The target is an HPr-rel-A system PqqD family peptide chaperone from Azohydromonas.

Target sequence: MHTRYAVPAGTLHWRRWDEEMAVYDTASGNTHLLSPAAAEVLLALLDSPEPQDAAALARQLLPGEDGAPPLDDDVRALRAVLQGLAKLDLVNEVPPSAP

Starting binder sequence: MYKVKYIRFEASSEKSAERKIEKLKEKGAKKAKNKEGREGYRLEYEGKIIGPIIVAIKKKEDNGKWSLLIEPENLEIDPDKLFDLIRELKNLFD

Backbone model:
């Protein structure tokens, strides 16, 4: 049972340059310049049709060689990034099971 | 038009956030408090888009990470120009 994350539709406007990403949140007026790691995670969620948990995102963004599972340390780091994005209200936490 | 409350720049460490503040001090930023009483550094900045004053605040996040918050005074900006502004601000302290 793992927390999933999603980006609210239509709330974020963003532009990327180099490896960084600037994001404006229309609901709050808050703007963020994200690190490359945070940007990659947010972009993966923006492109995702469904909420994803940290393990799923790590399989997508940080796979091991020849399709091996991602390292536990990588999943943990990615989960910390997701928790940070949620704290900024850039992503929503979604319960593990949908109705 | 976007009404911009703040612009948050992630910092990889407290030292990184402090280096950005030192860059602003080199440009004349002085200790000040924002409207909510948070301590920061106020710079009279004459950019293309922002009025003359910003307040920069070094903030430790609840998870122990750091950020630099830039609070422009009364900023409303066209969406197509906001991202150019963010690059301009980054050039001030990077």
């Amino acid at each position: 049972m793992h927390t999933r994350y999603a980006v609210p539709a239509g709330t974020l406007h963003w532009r990327r340059w180099d490896e960084e990403m600037a994001v404006y949140d229309t609901a709050s007026g808050n703007t963020h310049l994200l690190s490359p790691a945070a940007a990659e995670v947010l972009l993966a969620l923006l492109d995702s049709p469904e909420p994803q948990d940290a393990a799923a995102l790590a399989r997508q963004l940080l796979p091991g060689e020849d399709g091996a599972p991602p390292l536990d340390d990588d999943v943990r780091a990615l989960r910390a990034v997701l928790q940070g994005l949620a704290k900024l209200d850039l992503v929503n936490e979604v319960p593990p099971s949908a109705p | 038009m976007y009404k911009v409350k703040y612009i948050r720049f992630e910092a990889s460490s407290e030292k990184s956030a402090e280096r950005k503040i030192e860059k602003l001090k080199e440009k004349g930023a002085k200790k000040a408090k924002n409207k909510e009483g948070r301590e920061g550094y106020r710079l009279e900045y004459e950019g293309k888009i922002i009025g003359p004053i910003i307040v920069a605040i070094k903030k430790k996040e609840d998870n122990g990470k750091w950020s630099l918050l830039i609070e422009p005074e009364n900023l409303e900006i066209d969406p197509d120009k906001l991202f150019d502004l963010i690059r301009e601000l980054k050039n001030l302290f990077d």

All structures and binding effects described here are computed, and none is measured in a laboratory.

What happens with K5E, at a binder loop lysine whose backbone hydrogen-bonds to that of target G29?

Result: Predicted affinity falls, and the starting binder remains the working design. The modelled complex is too uncertain to show why reversing the charge matters.

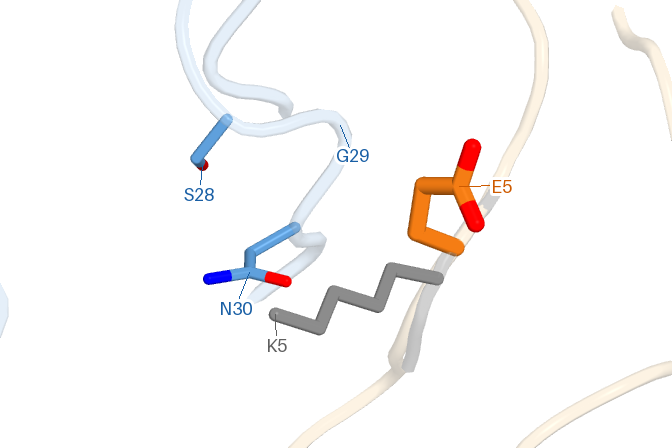
K5E near target S28, G29 and N30, with the old side chain gray, the new one orange and target residues blue. Here and below, any dashes link polar atoms that lie close in one sampled model; a bond that most other predictions lack is treated as absent in the text.

What does I86V do in the binder's second helix, where isoleucine rests against target W17, A22 and T31?

Result: Predicted affinity rises sharply, and this becomes the working design. Valine keeps W17 and A22 and touches target L33 instead of T31. Binder D80 gains a salt bridge to target R15 and binder F83 reaches target Y24, although binder E10 loses its hydrogen bonds to the target. The smaller side chain may let the helix settle more snugly.

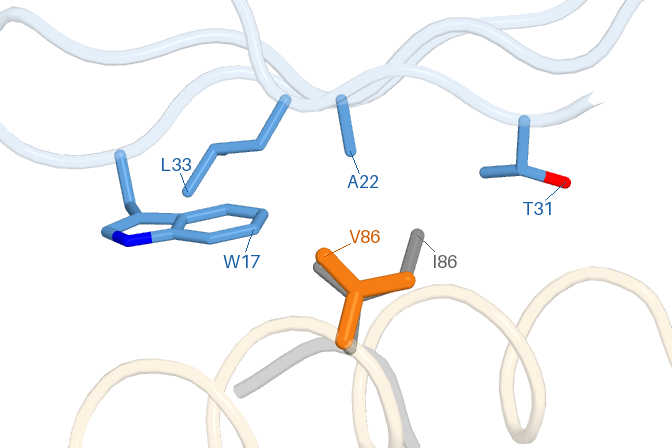
I86V among target W17, A22, T31 and L33.

How does I7T+E10Q fare in the binder's first strand, where I7 contacts target T31 and E10 grazes target L33 and S35?

Result: The pair ranks lower and is dropped. Threonine still meets T31, glutamine finds no lasting partner, and binder R8 loses its backbone hydrogen bond to L33. Strand pairing may be weakened, by either substitution or both.

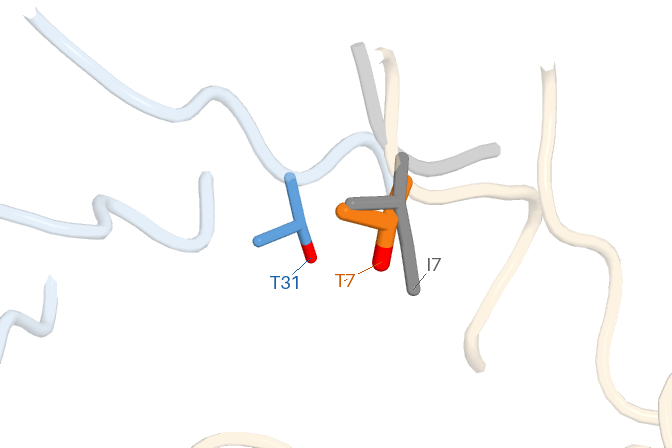
I7T beside target T31.

What about E10I+F83W, which changes the same glutamate and the helix phenylalanine lying against target H13, W14, R15, A22 and Y24?

Result: The combination is predicted to be damaging and is not kept. Tryptophan retains those neighbours and isoleucine only brushes target L33, but the salt bridges from binder D62 and D80 to target K87 and R15 disappear. The larger ring may shift the binder, though its effect is not isolated.

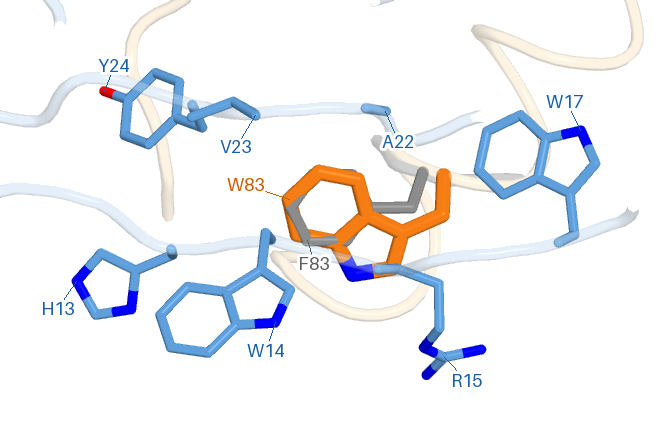
F83W with target H13, W14, R15, W17, A22 and Y24.

Does I49K matter, at a binder loop position with no regular target contact?

Result: It is predicted to be tolerated, without gain, so the working design keeps isoleucine. Lysine does not engage the target either, which probably explains the indifference.

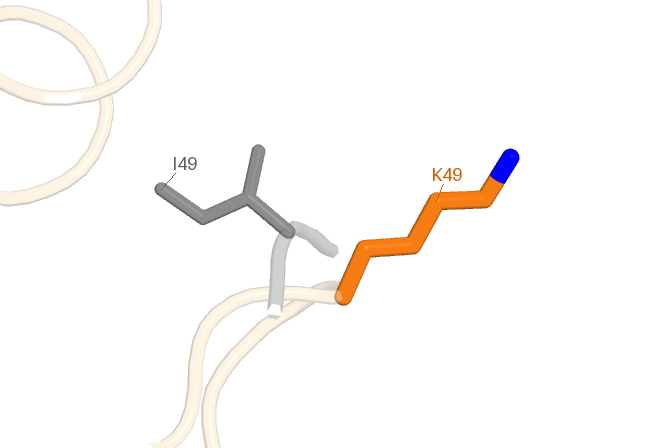
I49K, with no target residue near enough to draw.

How does V86M compare, given that the valine touches target W17, A22 and L33?

Result: Predicted affinity falls, and valine stays. Methionine trades L33 for target T31, as isoleucine had it, while binder Y2 and Y6 lose hydrogen bonds to target H13 and N30. A longer chain seems to disturb the fit despite being flexible and nonpolar.

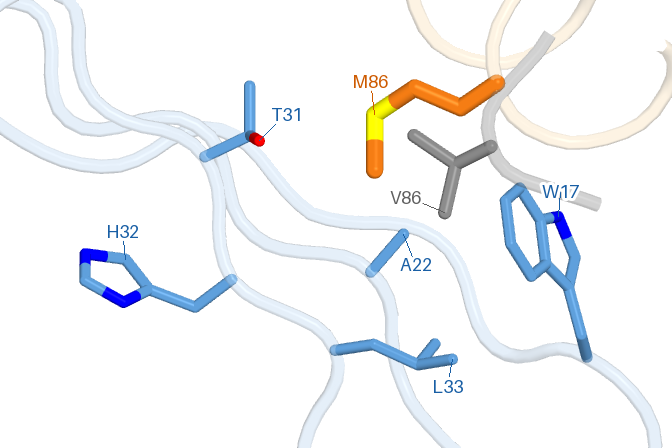
V86M among target W17, A22, T31, H32 and L33.

What if V86Y puts a phenol ring in that same site by target W17, A22 and L33?

Result: This design ranks far lower and is set aside. No reliable binding arrangement emerges, so crowding by the rigid ring is only a plausible explanation.

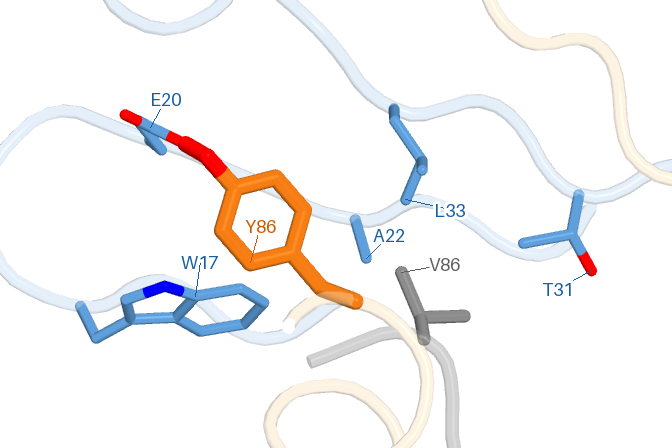
V86Y near target W17, E20, A22, T31 and L33.

What follows from L82S, where the helix leucine leans on target Y24?

Result: Predicted affinity falls steeply, so leucine is retained. The binder cannot be placed with confidence. Small, polar serine presumably fails to replace leucine's nonpolar cover over the tyrosine ring.

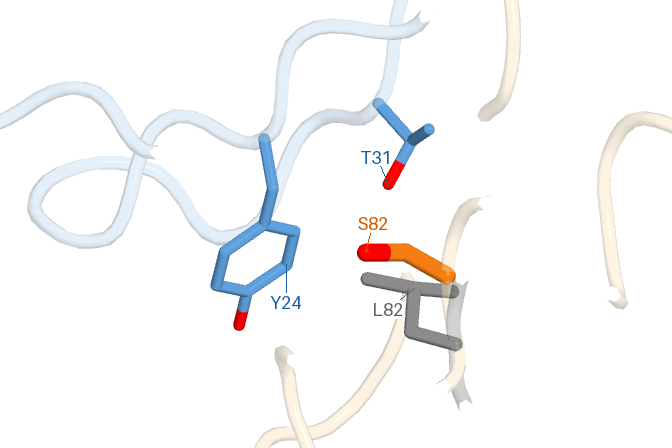
L82S beside target Y24 and T31.

How does F83I do, putting a branched chain where the ring meets target H13, W14, R15, A22 and Y24?

Result: The substitution is predicted to be highly damaging and is discarded. Isoleucine touches only target R15 and W17, suggesting that it takes a broad, flat ring to span this patch.

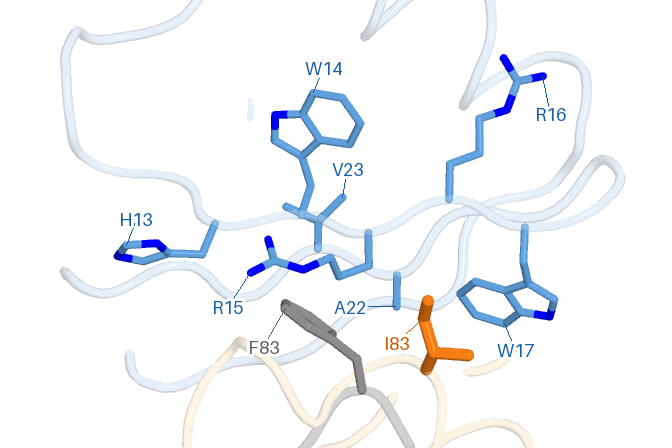
F83I with target H13, W14, R15, W17 and A22.

What is the effect of V86W, exchanging the valine next to target W17, A22 and L33 for tryptophan?

Result: It ranks far below the working design, which stands. The model offers no trustworthy contacts, but the outcome fits a site with little room to spare.

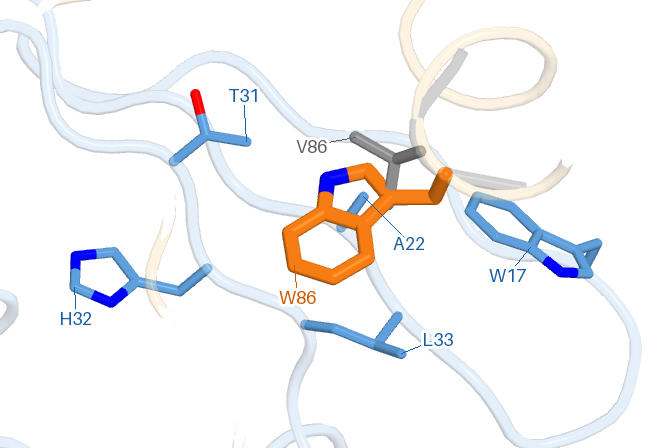
V86W among target W17, A22, T31, H32 and L33.

What does I7Y change, where the strand isoleucine sits against target T31?

Result: Predicted affinity falls a long way, and isoleucine stays. Tyrosine still contacts T31, but binder D80 and F83 lose hold of target R15 and Y24 respectively. Added bulk on the strand may displace the helix.

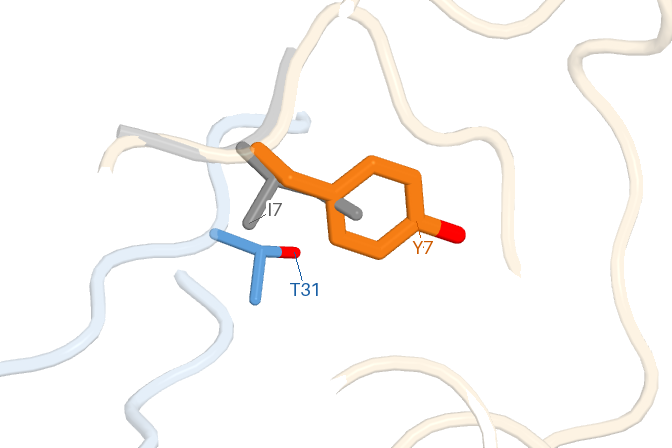
I7Y beside target T31.

How does Y6M+K90R fare, when binder Y6 contacts target N30 and H32 and pairs its backbone with target T31, while binder K90 forms a salt bridge to target E20 and touches target L33?

Result: The pair is predicted to be advantageous and joins I86V in the working design. Methionine gives up H32 and a hydrogen bond to N30, but still lies against N30 and now makes backbone bonds to both target G29 and T31. Arginine preserves the E20 bridge and L33 contact. Extended strand pairing may help, though neither substitution can be credited alone.

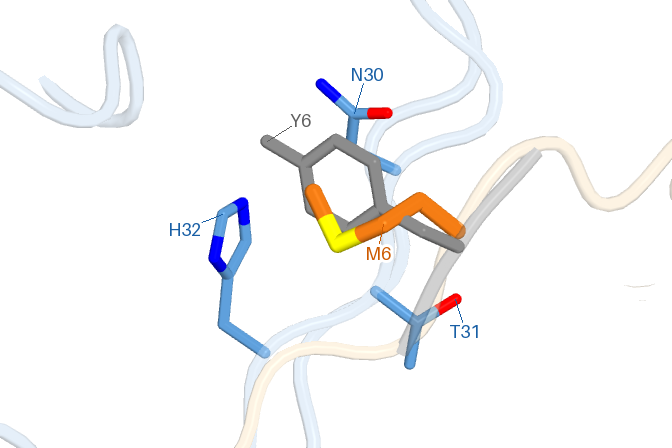
Y6M alongside target N30, T31 and H32.

What comes of V4S+R87I, where binder V4 skims target G29 and T31 and binder R87 lies on target W17?

Result: The design ranks lower, and neither substitution is kept. Serine lightly touches G29, isoleucine maintains the W17 contact, and binder D62 loses its packing against target K87. These modest shifts do not clearly explain the decline.

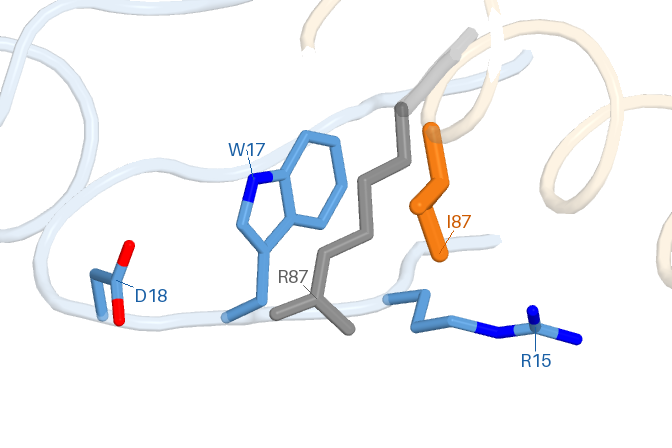
R87I near target R15, W17 and D18.

What happens with V86H, at the valine now contacting target W17 and A22?

Result: Predicted affinity falls sharply, leaving valine in place. Histidine hydrogen-bonds to target T31 and meets target H32 and L33, while binder F83 loses target H13, W14 and Y24. The new bond apparently cannot make up for unseating the phenylalanine.

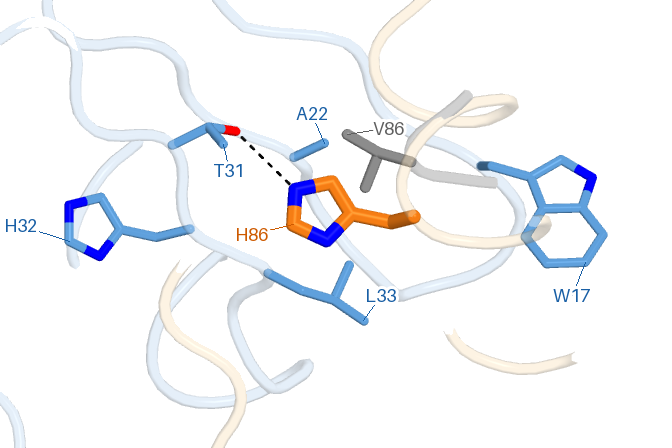
V86H among target W17, A22, T31, H32 and L33.

Does P79L matter, at a proline in the binder's second helix that makes no consistent target contact?

Result: Predicted affinity rises, and the substitution enters the working design. Leucine reaches target H13 and Y24, while binder Y2 no longer rests on H13. The gain probably comes from extending the helix's nonpolar face over these rings.

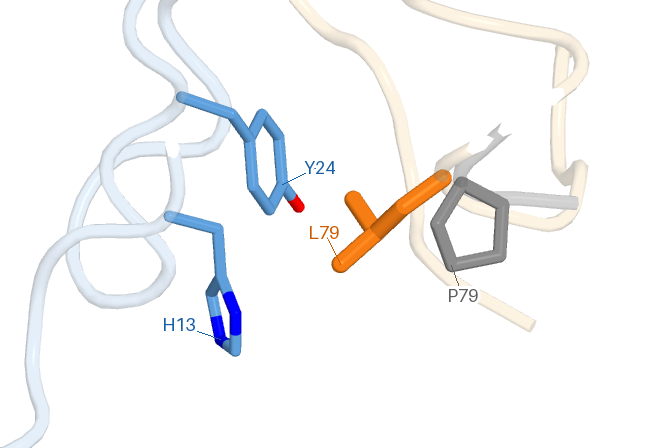
P79L beside target H13 and Y24.

How does R87Y compare, replacing the binder arginine that lies along target W17?

Result: Predicted affinity is essentially unchanged, and arginine is kept. Tyrosine also covers W17, while binder V86 loses touch with target A22. The W17 contact seems not to need a positive charge.

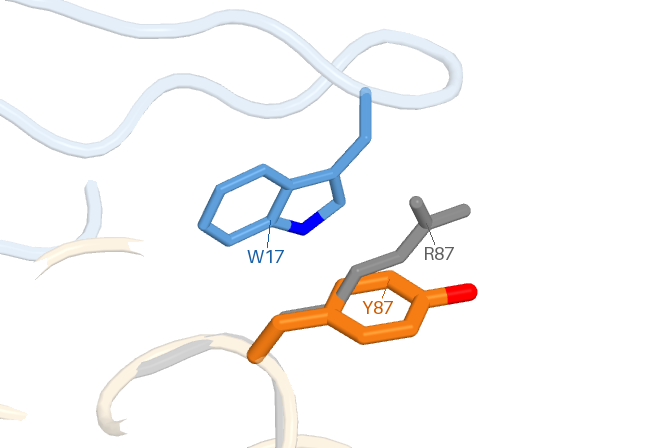
R87Y beside target W17.

What does I7H do at the strand isoleucine touching target T31?

Result: It is predicted to be severely damaging and is rejected. Histidine adds a hydrogen bond to T31, but binder D62 loses its salt bridge to target K87 and binder V86 parts from target A22. As with tyrosine, a ring may fit poorly here.

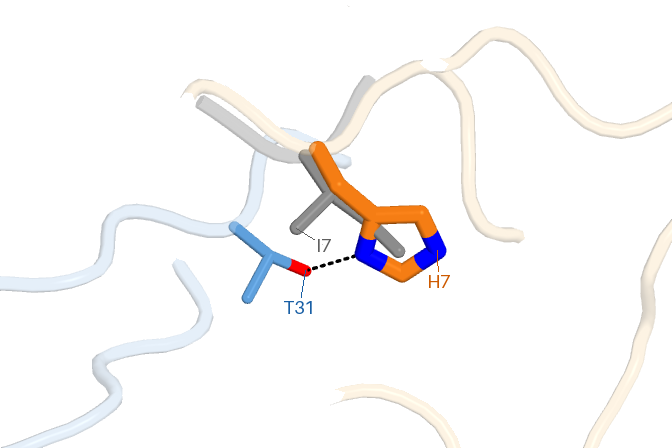
I7H beside target T31.

What about F83Y+R87M, where binder F83 spans target H13, W14, R15, A22 and Y24 and binder R87 meets target W17?

Result: The pair ranks about level with the working design, which is retained. Tyrosine hydrogen-bonds to the W14 backbone and gains W17 but gives up H13 and Y24, while methionine keeps W17. The gains and losses may cancel.

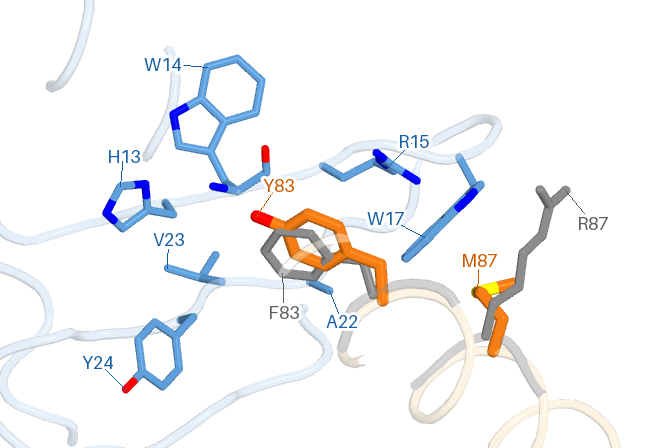
F83Y+R87M with target H13, W14, R15, W17, A22 and Y24.

The best design overall carries Y6M+P79L+I86V+K90R. It ranks far higher than the starting binder, and its interface is modelled with confidence.

Final sequence: MYKVKMIRFEASSEKSAERKIEKLKEKGAKKAKNKEGREGYRLEYEGKIIGPIIVAIKKKEDNGKWSLLIEPENLEIDLDKLFDLVRELRNLFD

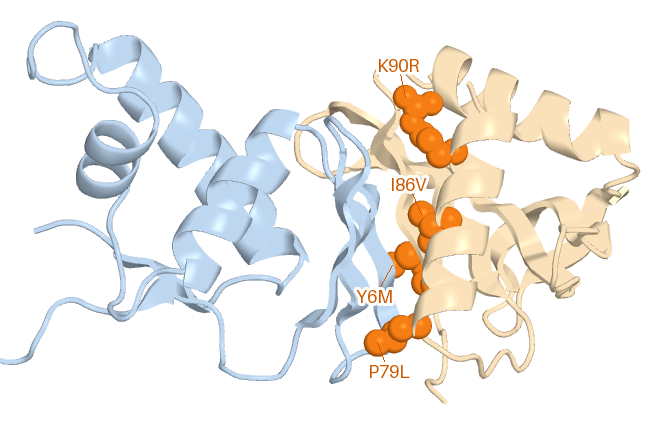
The final complex, with the target pale blue, the binder pale orange and side chains that differ from the start as orange spheres.

What does this target want from a binder? The predictions favor a strand and a helix working together. Binder residues 5, 6 and 8 pair their backbones with target G29, T31 and L33, with isoleucine preferred at position 7. On the helix, leucines at 79 and 82 cover target Y24, phenylalanine at 83 spans the patch around target W14 and A22, and a compact valine at 86 fits beside target W17. Tyrosine at 83 is tolerated, at least alongside R87M, and position 87 accepts several side chains that can cover W17. A positive residue at 90 pairs with target E20, arginine being favored in combination with methionine at 6.

The predictions argue against anything larger than valine at binder position 86, rings at 7, isoleucine at 83, serine at 82 and glutamate at 5. At positions 7 and 86, a nonpolar side chain of suitable size appears to count for more than an added hydrogen bond.